# Fitting a helical minibinder to a bacterial cytochrome c domain

The target is a bacterial cytochrome c domain-containing protein, and its binding site poses a problem of mixed chemistry. Small nonpolar side chains and exposed backbone lie among acidic and basic residues, so a binder has to cover the greasy patches while leaving the polar groups with either water or a suitable partner.

Target sequence: MLRASTILCGFVLLAGPAAAQTARAPVQVDACAPCHGLDGIAKDVEVPHLAGQNVVYLLNQLKAFRTGKRPHKEMRYMSRHMTEQDFEALAEYYASLPRS

The binder is an 80-residue miniprotein that meets this surface with its first two helices.

Starting binder sequence: SPVTDAAYRRVLGTMRKMMMPILAEAAKGMTPEVREKAEIFLRMLKILRKNVAVADVTPEVREQVNGMISEFQESIRKNA

Computed backbone of the complex, before any changes:
Amino acid sequence: MLRASTILCGFVLLAGPAAAQTARAPVQVDACAPCHGLDGIAKDVEVPHLAGQNVVYLLNQLKAFRTGKRPHKEMRYMSRHMTEQDFEALAEYYASLPRS
Amino acid sequence: SPVTDAAYRRVLGTMRKMMMPILAEAAKGMTPEVREKAEIFLRMLKILRKNVAVADVTPEVREQVNGMISEFQESIRKNA
Repeated sequence: MLRASTILCGFVLLAGPAAAQTARAPVQVDACAPCHGLDGIAKDVEVPHLAGQNVVYLLNQLKAFRTGKRPHKEMRYMSRHMTEQDFEALAEYYASLPRS
Repeated sequence: SPVTDAAYRRVLGTMRKMMMPILAEAAKGMTPEVREKAEIFLRMLKILRKNVAVADVTPEVREQVNGMISEFQESIRKNA
């Protein structure tokens, strides 16, 4: 009984921290993950990794993309209708992810 | 991974919601602005295809991404 419970608790370790964190992705991440990945590890050479970046840096870059202060066609398109709350959720999520 | 698969199925739903307004705009006229939106969205789908190709997801998720690309390309072509 207790040994079976211990084994079941050990199964959490098989999922790994990255898989557990991506399972808790807020809904705002759905628009970003196609390019940046749910794990923040991009698979296209033109798309930067986001995993583990500084939360304030991510937040500031999202704001800069939205206003056009940082020019980028795709990121402006993606960020143009997002709220401050959306940016905070995105920045906190990706900043929390382990680097590969 | 059932967790990764479920997360990508949620992403696919969001992609469909984003796709519909672009197609609606394209049906009204392929202005330079609509063409740019369509190009950006298609690139996003192609990158998503790369991500799901290596992700621990079911073949159904990969098939849905391929189907979405084909559907989007055909719809845009019809309105060009």

Every structure and binding outcome described here is computed, and none has been measured. Each variant is built from the working design, meaning the best one so far, and is compared with it. Substitutions are always in the binder, and the target's residues are marked as such.

## The middle of helix 2

The first variant has leucine in place of Arg43 and lysine in place of Leu48. Arg43 forms salt bridges with target Glu46 and Glu74, while Leu48 rests against target Pro34 and shares a backbone hydrogen bond with it.

The pair is predicted to diminish binding, so the starting design stays. The variant cannot be placed reliably on the target, which leaves its contacts unknown. Removing a partner for the glutamates and putting a charge beside the proline could both be costly.

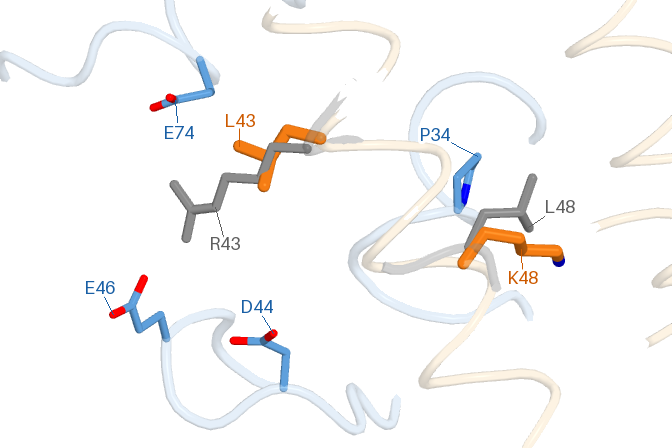
Leucine in place of Arg43 and lysine in place of Leu48, with old side chains in gray, new ones in orange, and target Pro34, Asp44, Glu46 and Glu74 in blue. These views use one predicted model apiece and draw its polar contacts as dashes; the description keeps to bonds found in a majority of the models.

## Helix 1 beside target Leu38

Next comes tryptophan in place of Tyr8, whose ring lies against Leu38 in a target loop.

This substitution is predicted to boost binding, and it enters the working design. Trp8 keeps the contact with target Leu38 and extends to target Ala33 and Gly37. The broader indole ring probably suits these small residues, which let a flat surface come close to the backbone. Elsewhere, binder Ile47 gains contact with target Val47, and binder Ala7 eases away from target Leu38.

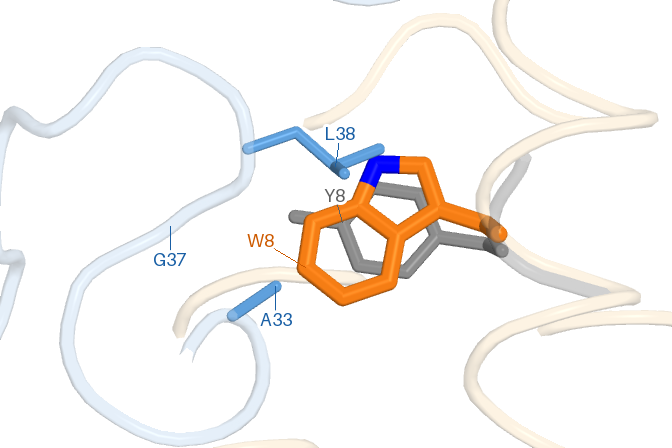
Tryptophan in place of Tyr8, with target Ala33, Gly37 and Leu38.

Another variant combines arginine in place of Ala7 with tyrosine in place of Trp8. Ala7 only grazes target Thr22 and Leu38, whereas Trp8 covers the patch just described.

Binding is predicted to diminish sharply, and neither substitution is kept. Arg7 makes a salt bridge with target Asp30 and hydrogen bonds to the backbone of target Thr22, Ala23 and Ala25. Tyr8, however, reaches only target Leu38, and binder Asn51 loses its hydrogen bond to the backbone of target Cys35. Giving up the indole probably explains part of the decline, and arginine's new bonds may not repay the cost of taking it out of water.

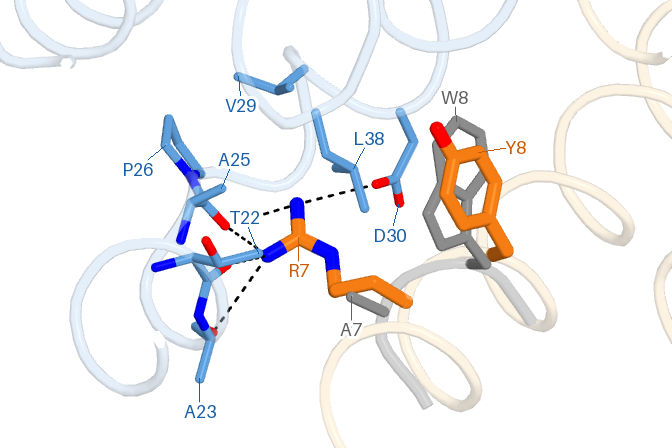
Arginine in place of Ala7 and tyrosine in place of Trp8, with target residues including Thr22, Ala23, Ala25, Asp30 and Leu38.

## Around target Pro34 and Asp30

On helix 2, phenylalanine goes in place of Leu48, the residue that leans on target Pro34 and bonds to its backbone.

Predicted binding is essentially unchanged, so the working design keeps leucine. Phe48 makes the same contacts, suggesting that either nonpolar side chain can serve against the proline ring. Farther off, binder Arg10 loses its hydrogen bond to the backbone of target Pro26.

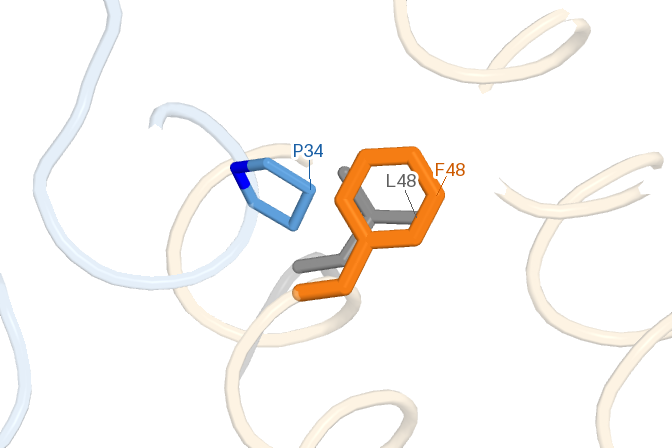
Phenylalanine in place of Leu48, beside target Pro34.

The following variant carries leucine in place of Trp8 and methionine in place of Asn51. Trp8 spans target Ala33, Gly37 and Leu38. Asn51 hydrogen-bonds to the backbone of target Pro34 and Cys35 and touches target Lys43.

Together they are predicted to diminish binding and are set aside. Leu8 contacts only target Leu38. Met51 lies against target Pro34, Cys35, Gly37 and Lys43, but its side chain cannot donate hydrogen bonds. Either the smaller cover at position 8 or the lost polar bonds could be responsible.

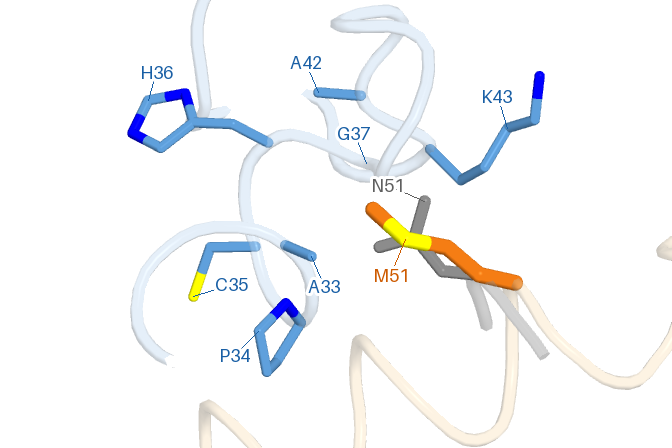
Methionine in place of Asn51, with target residues including Pro34, Cys35, Gly37 and Lys43.

In helix 1, phenylalanine in place of Val11 is paired with lysine in place of Thr14. Val11 sits against target Asp30 and Pro34, and Thr14 hydrogen-bonds to that same aspartate.

The prediction is greatly diminished binding, and the pair is dropped. Both new residues touch target Asp30 and Ala31, and Phe11 also meets target Pro34, but Lys14 forms no salt bridge. The binder shifts, parting its Val3 from target Ala23 and its Trp8 from target Ala33 and Leu38. The added bulk may lever the helix out of position, though the share of each substitution is unclear.

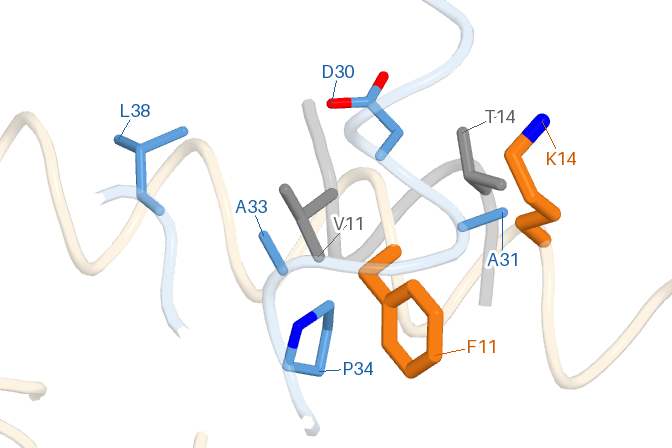
Phenylalanine in place of Val11 and lysine in place of Thr14, with target Asp30, Ala31, Ala33, Pro34 and Leu38.

Alanine is then tried in place of Arg10, which forms a salt bridge with target Asp30 and hydrogen bonds to the backbone of target Ala25 and Pro26.

This is predicted to diminish binding, so arginine stays. Ala10 makes only faint contact with the aspartate. The likely loss is arginine's ability to pair with a charge and satisfy backbone carbonyls at once.

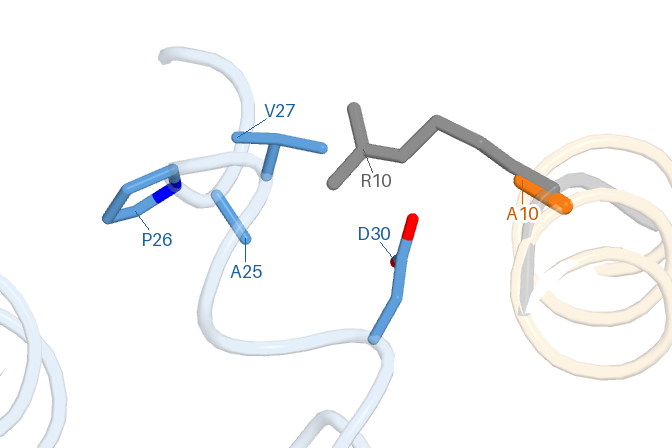
Alanine in place of Arg10, with target Ala25, Pro26, Val27 and Asp30.

At the neighboring position, histidine goes in place of Val11, which nestles against target Asp30 and Pro34.

Modelled binding diminishes steeply, and valine is retained. His11 touches target Ala33 and Pro34 but leaves the aspartate. Binder Val3 again loses target Ala23, and binder Trp8 loses target Ala33 and Leu38. A larger, polar ring here seems to disturb the fit of other residues along the helix.

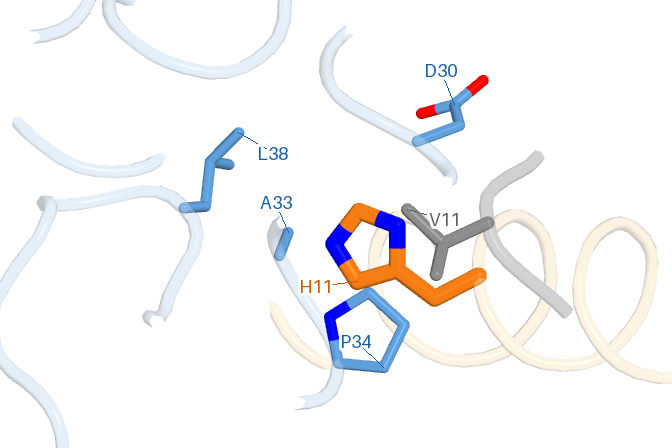
Histidine in place of Val11, with target Asp30, Ala33, Pro34 and Leu38.

## The rim near target Tyr77

Farther along helix 1, a variant has leucine in place of Ile22, which just brushes target Tyr77.

The exchange leaves predicted binding about level and is not adopted. Leu22 is equally marginal to the interface, so the difference in branching probably matters little.

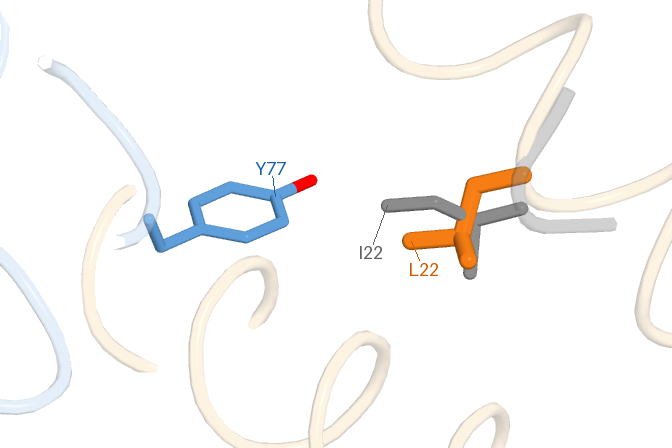
Leucine in place of Ile22, near target Tyr77.

## From target Ala25 to Leu38

Lysine in place of Arg10 is now combined with lysine in place of Leu48. Arg10 engages target Asp30 and the backbone of target Ala25 and Pro26, while Leu48 adjoins target Pro34.

This combination is predicted to diminish binding severely and is discarded. No dependable arrangement of the complex emerges, so contacts cannot explain the result. Both variants containing Lys48 have this problem, which casts suspicion on a charge there, although neither tests it alone.

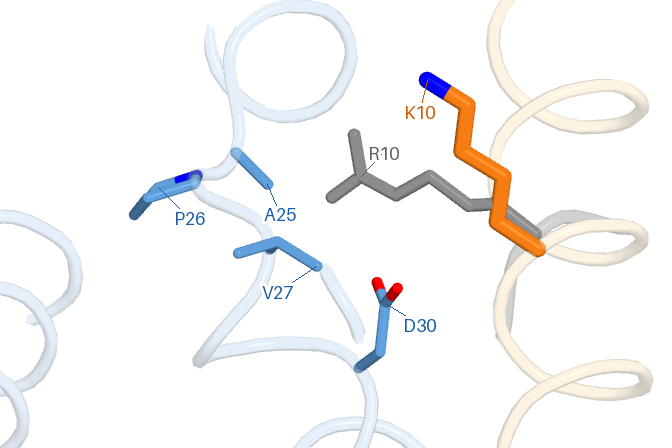
Lysine in place of Arg10, with the variant laid onto the earlier design's pose beside target Ala25, Pro26, Val27 and Asp30.

The next substitution is isoleucine in place of Trp8, whose indole lies over target Ala33, Gly37 and Leu38.

Isoleucine is predicted to diminish binding by a wide margin, and tryptophan remains. Ile8 scarcely reaches target Leu38. Binder Arg10 and Asn51 lose their hydrogen bonds to target Pro26 and Cys35 respectively, and binder Ile47 separates from target Val47. Being nonpolar is apparently not enough at position 8.

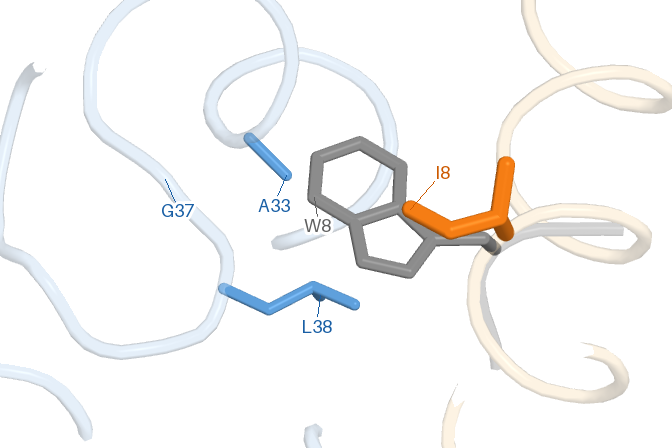
Isoleucine in place of Trp8, with target Ala33, Gly37 and Leu38.

Leucine in place of Trp8 follows, this time alone, facing the same target patch.

Predicted binding diminishes, though less than with isoleucine, and the working design stands. Leu8 only skims target Leu38, and the hydrogen bonds from binder Arg10 to target Pro26 and from binder Leu48 to target Pro34 disappear. Leucine probably lacks the breadth to cover the patch. Because it is costly alone, the earlier decline with Met51 cannot be pinned on methionine.

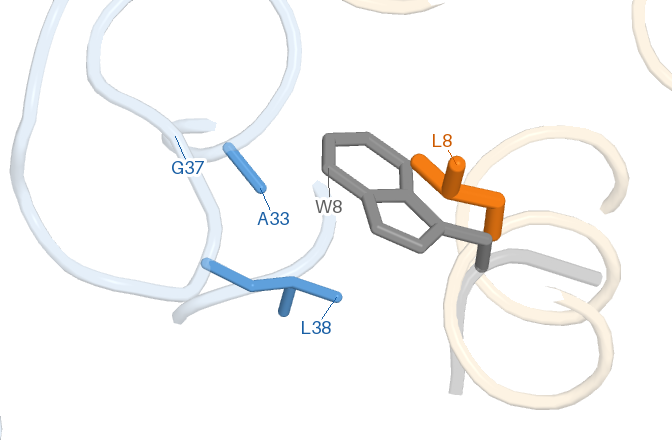
Leucine in place of Trp8, with target Ala33, Gly37 and Leu38.

## The N-terminal end of helix 1

One variant joins isoleucine in place of Thr4 with phenylalanine in place of Leu48. Thr4 hardly meets target Ala19, and Leu48 has its side-chain and backbone contacts with target Pro34.

The pair is predicted to boost binding, and both substitutions pass into the working design. Ile4 settles against target Ala18, Ala19 and Thr22, while Phe48 preserves leucine's contacts. Binder Val3 gains target Ala19, although binder Thr14 loses its hydrogen bond to target Asp30. Since Phe48 alone makes little difference, Ile4 is the likely source of the gain, laying a nonpolar side chain on an alanine-rich target helix.

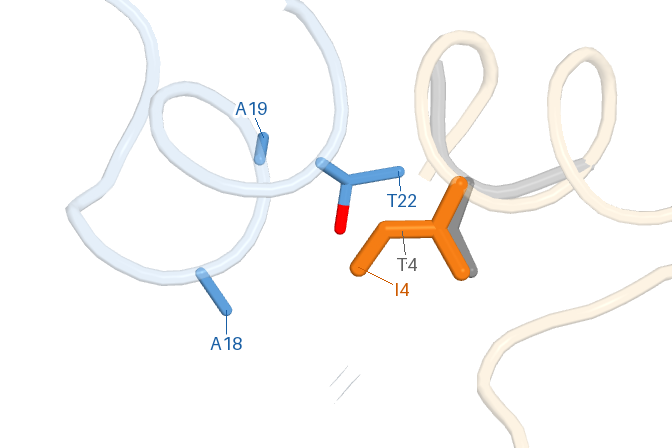
Isoleucine in place of Thr4, with target Ala18, Ala19 and Thr22.

Tyrosine then goes in place of Ile4, which contacts target Ala18, Ala19 and Thr22.

The change is predicted to diminish binding, so isoleucine is kept. Tyr4 holds on to target Ala19 and Thr22 but misses target Ala18. Hydrogen bonds gained from binder Thr14 to target Asp30 and from binder Asn51 to target Lys43 do not compensate. A compact aliphatic group seems to fit this helix better than a long phenol.

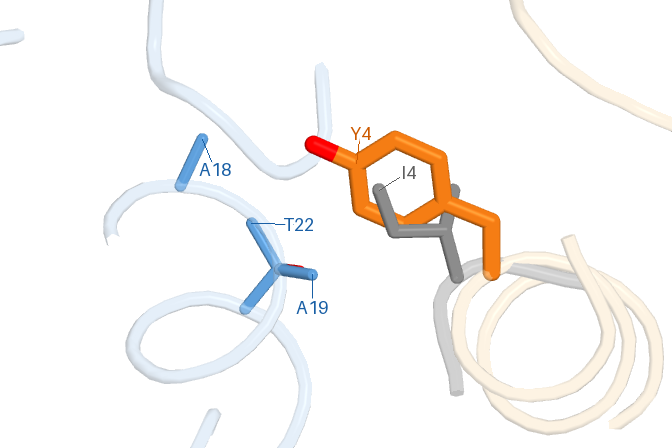
Tyrosine in place of Ile4, with target Ala18, Ala19 and Thr22.

## Helix 2 opposite target Arg80

Glutamate is introduced in place of Lys37, which lies along target Tyr77 with its positive charge near that of target Arg80.

No appreciable change in binding is predicted, and lysine stays. Glu37 keeps the tyrosine contact, adds a hydrogen bond to it, and forms a salt bridge with the arginine. These attractive contacts do not explain the flat result, though competition from water often makes surface charge pairs worth little.

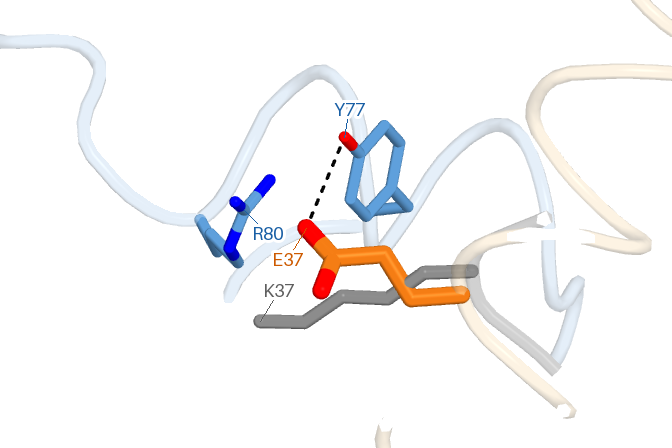
Glutamate in place of Lys37, with target Tyr77 and Arg80.

## Both helices at target Pro34

Tryptophan is tried in place of Phe48, which touches target Pro34 and hydrogen-bonds to it through the backbone.

Computed binding holds roughly steady, and phenylalanine is retained. Trp48 still meets the proline but lacks the backbone bond. Binder Val3, Ile4 and Trp8 give up some contact, while binder Thr14 regains its bond to target Asp30 and binder Asn51 touches target Lys43. The gains and losses may cancel.

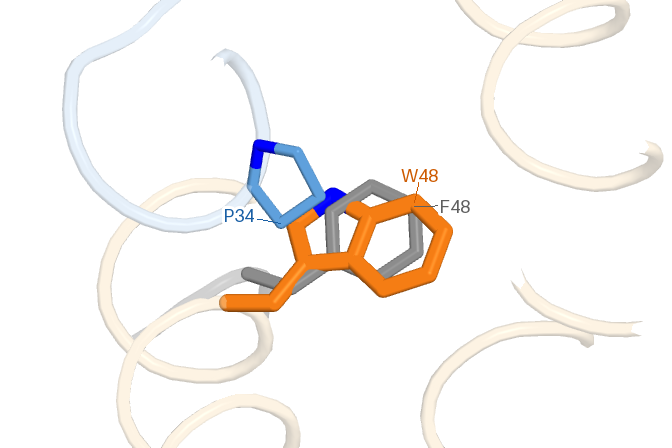
Tryptophan in place of Phe48, beside target Pro34.

On helix 1, phenylalanine goes in place of Val11 as a single substitution. The valine now contacts target Asp30, Ala33 and Pro34.

This variant is predicted to diminish binding and is not carried forward. Phe11 keeps those neighbors and adds target Leu38, but binder Val3 loses target Ala19 and Ala23, and binder Trp8 loses target Ala33. As with histidine, a ring here appears to find room at the expense of the helix's N-terminal end.

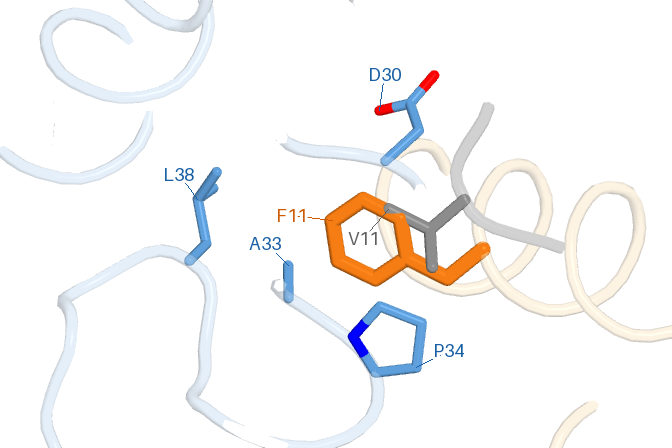
Phenylalanine in place of Val11, with target Asp30, Ala33, Pro34 and Leu38.

## The whole interface

The best design has isoleucine in place of Thr4, tryptophan in place of Tyr8 and phenylalanine in place of Leu48. Together they are predicted to boost binding greatly over the start, and the interface is modelled with confidence.

Final binder sequence: SPVIDAAWRRVLGTMRKMMMPILAEAAKGMTPEVREKAEIFLRMLKIFRKNVAVADVTPEVREQVNGMISEFQESIRKNA

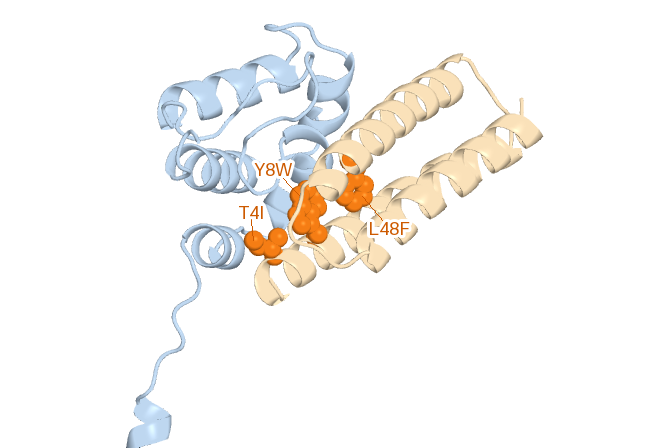
The whole final complex, with the target in pale blue, the binder in pale orange and the side chains that differ from the start as orange spheres.

On helix 1, the predictions favor a compact nonpolar residue at position 4 against the target's alanine-rich helix, and a broad tryptophan at position 8 across target Ala33, Gly37 and Leu38. They also favor arginine at position 10, for target Asp30 and the nearby backbone, and a small valine at position 11.

On helix 2, position 48 accepts leucine, phenylalanine or tryptophan against target Pro34, and position 37 accepts either lysine or glutamate. The best design also keeps nonpolar Ile40, Met44 and Ile47 at the interface, Arg43 paired with target Glu74, and Asn51 bonded to the target backbone, although no variant isolates their contributions.

The predictions argue against tyrosine at position 4, smaller side chains at position 8, alanine at position 10, rings at position 11 and, less certainly, lysine at position 48. Overall, they favor covering the target's small nonpolar patches more fully while leaving the neighboring contacts in place.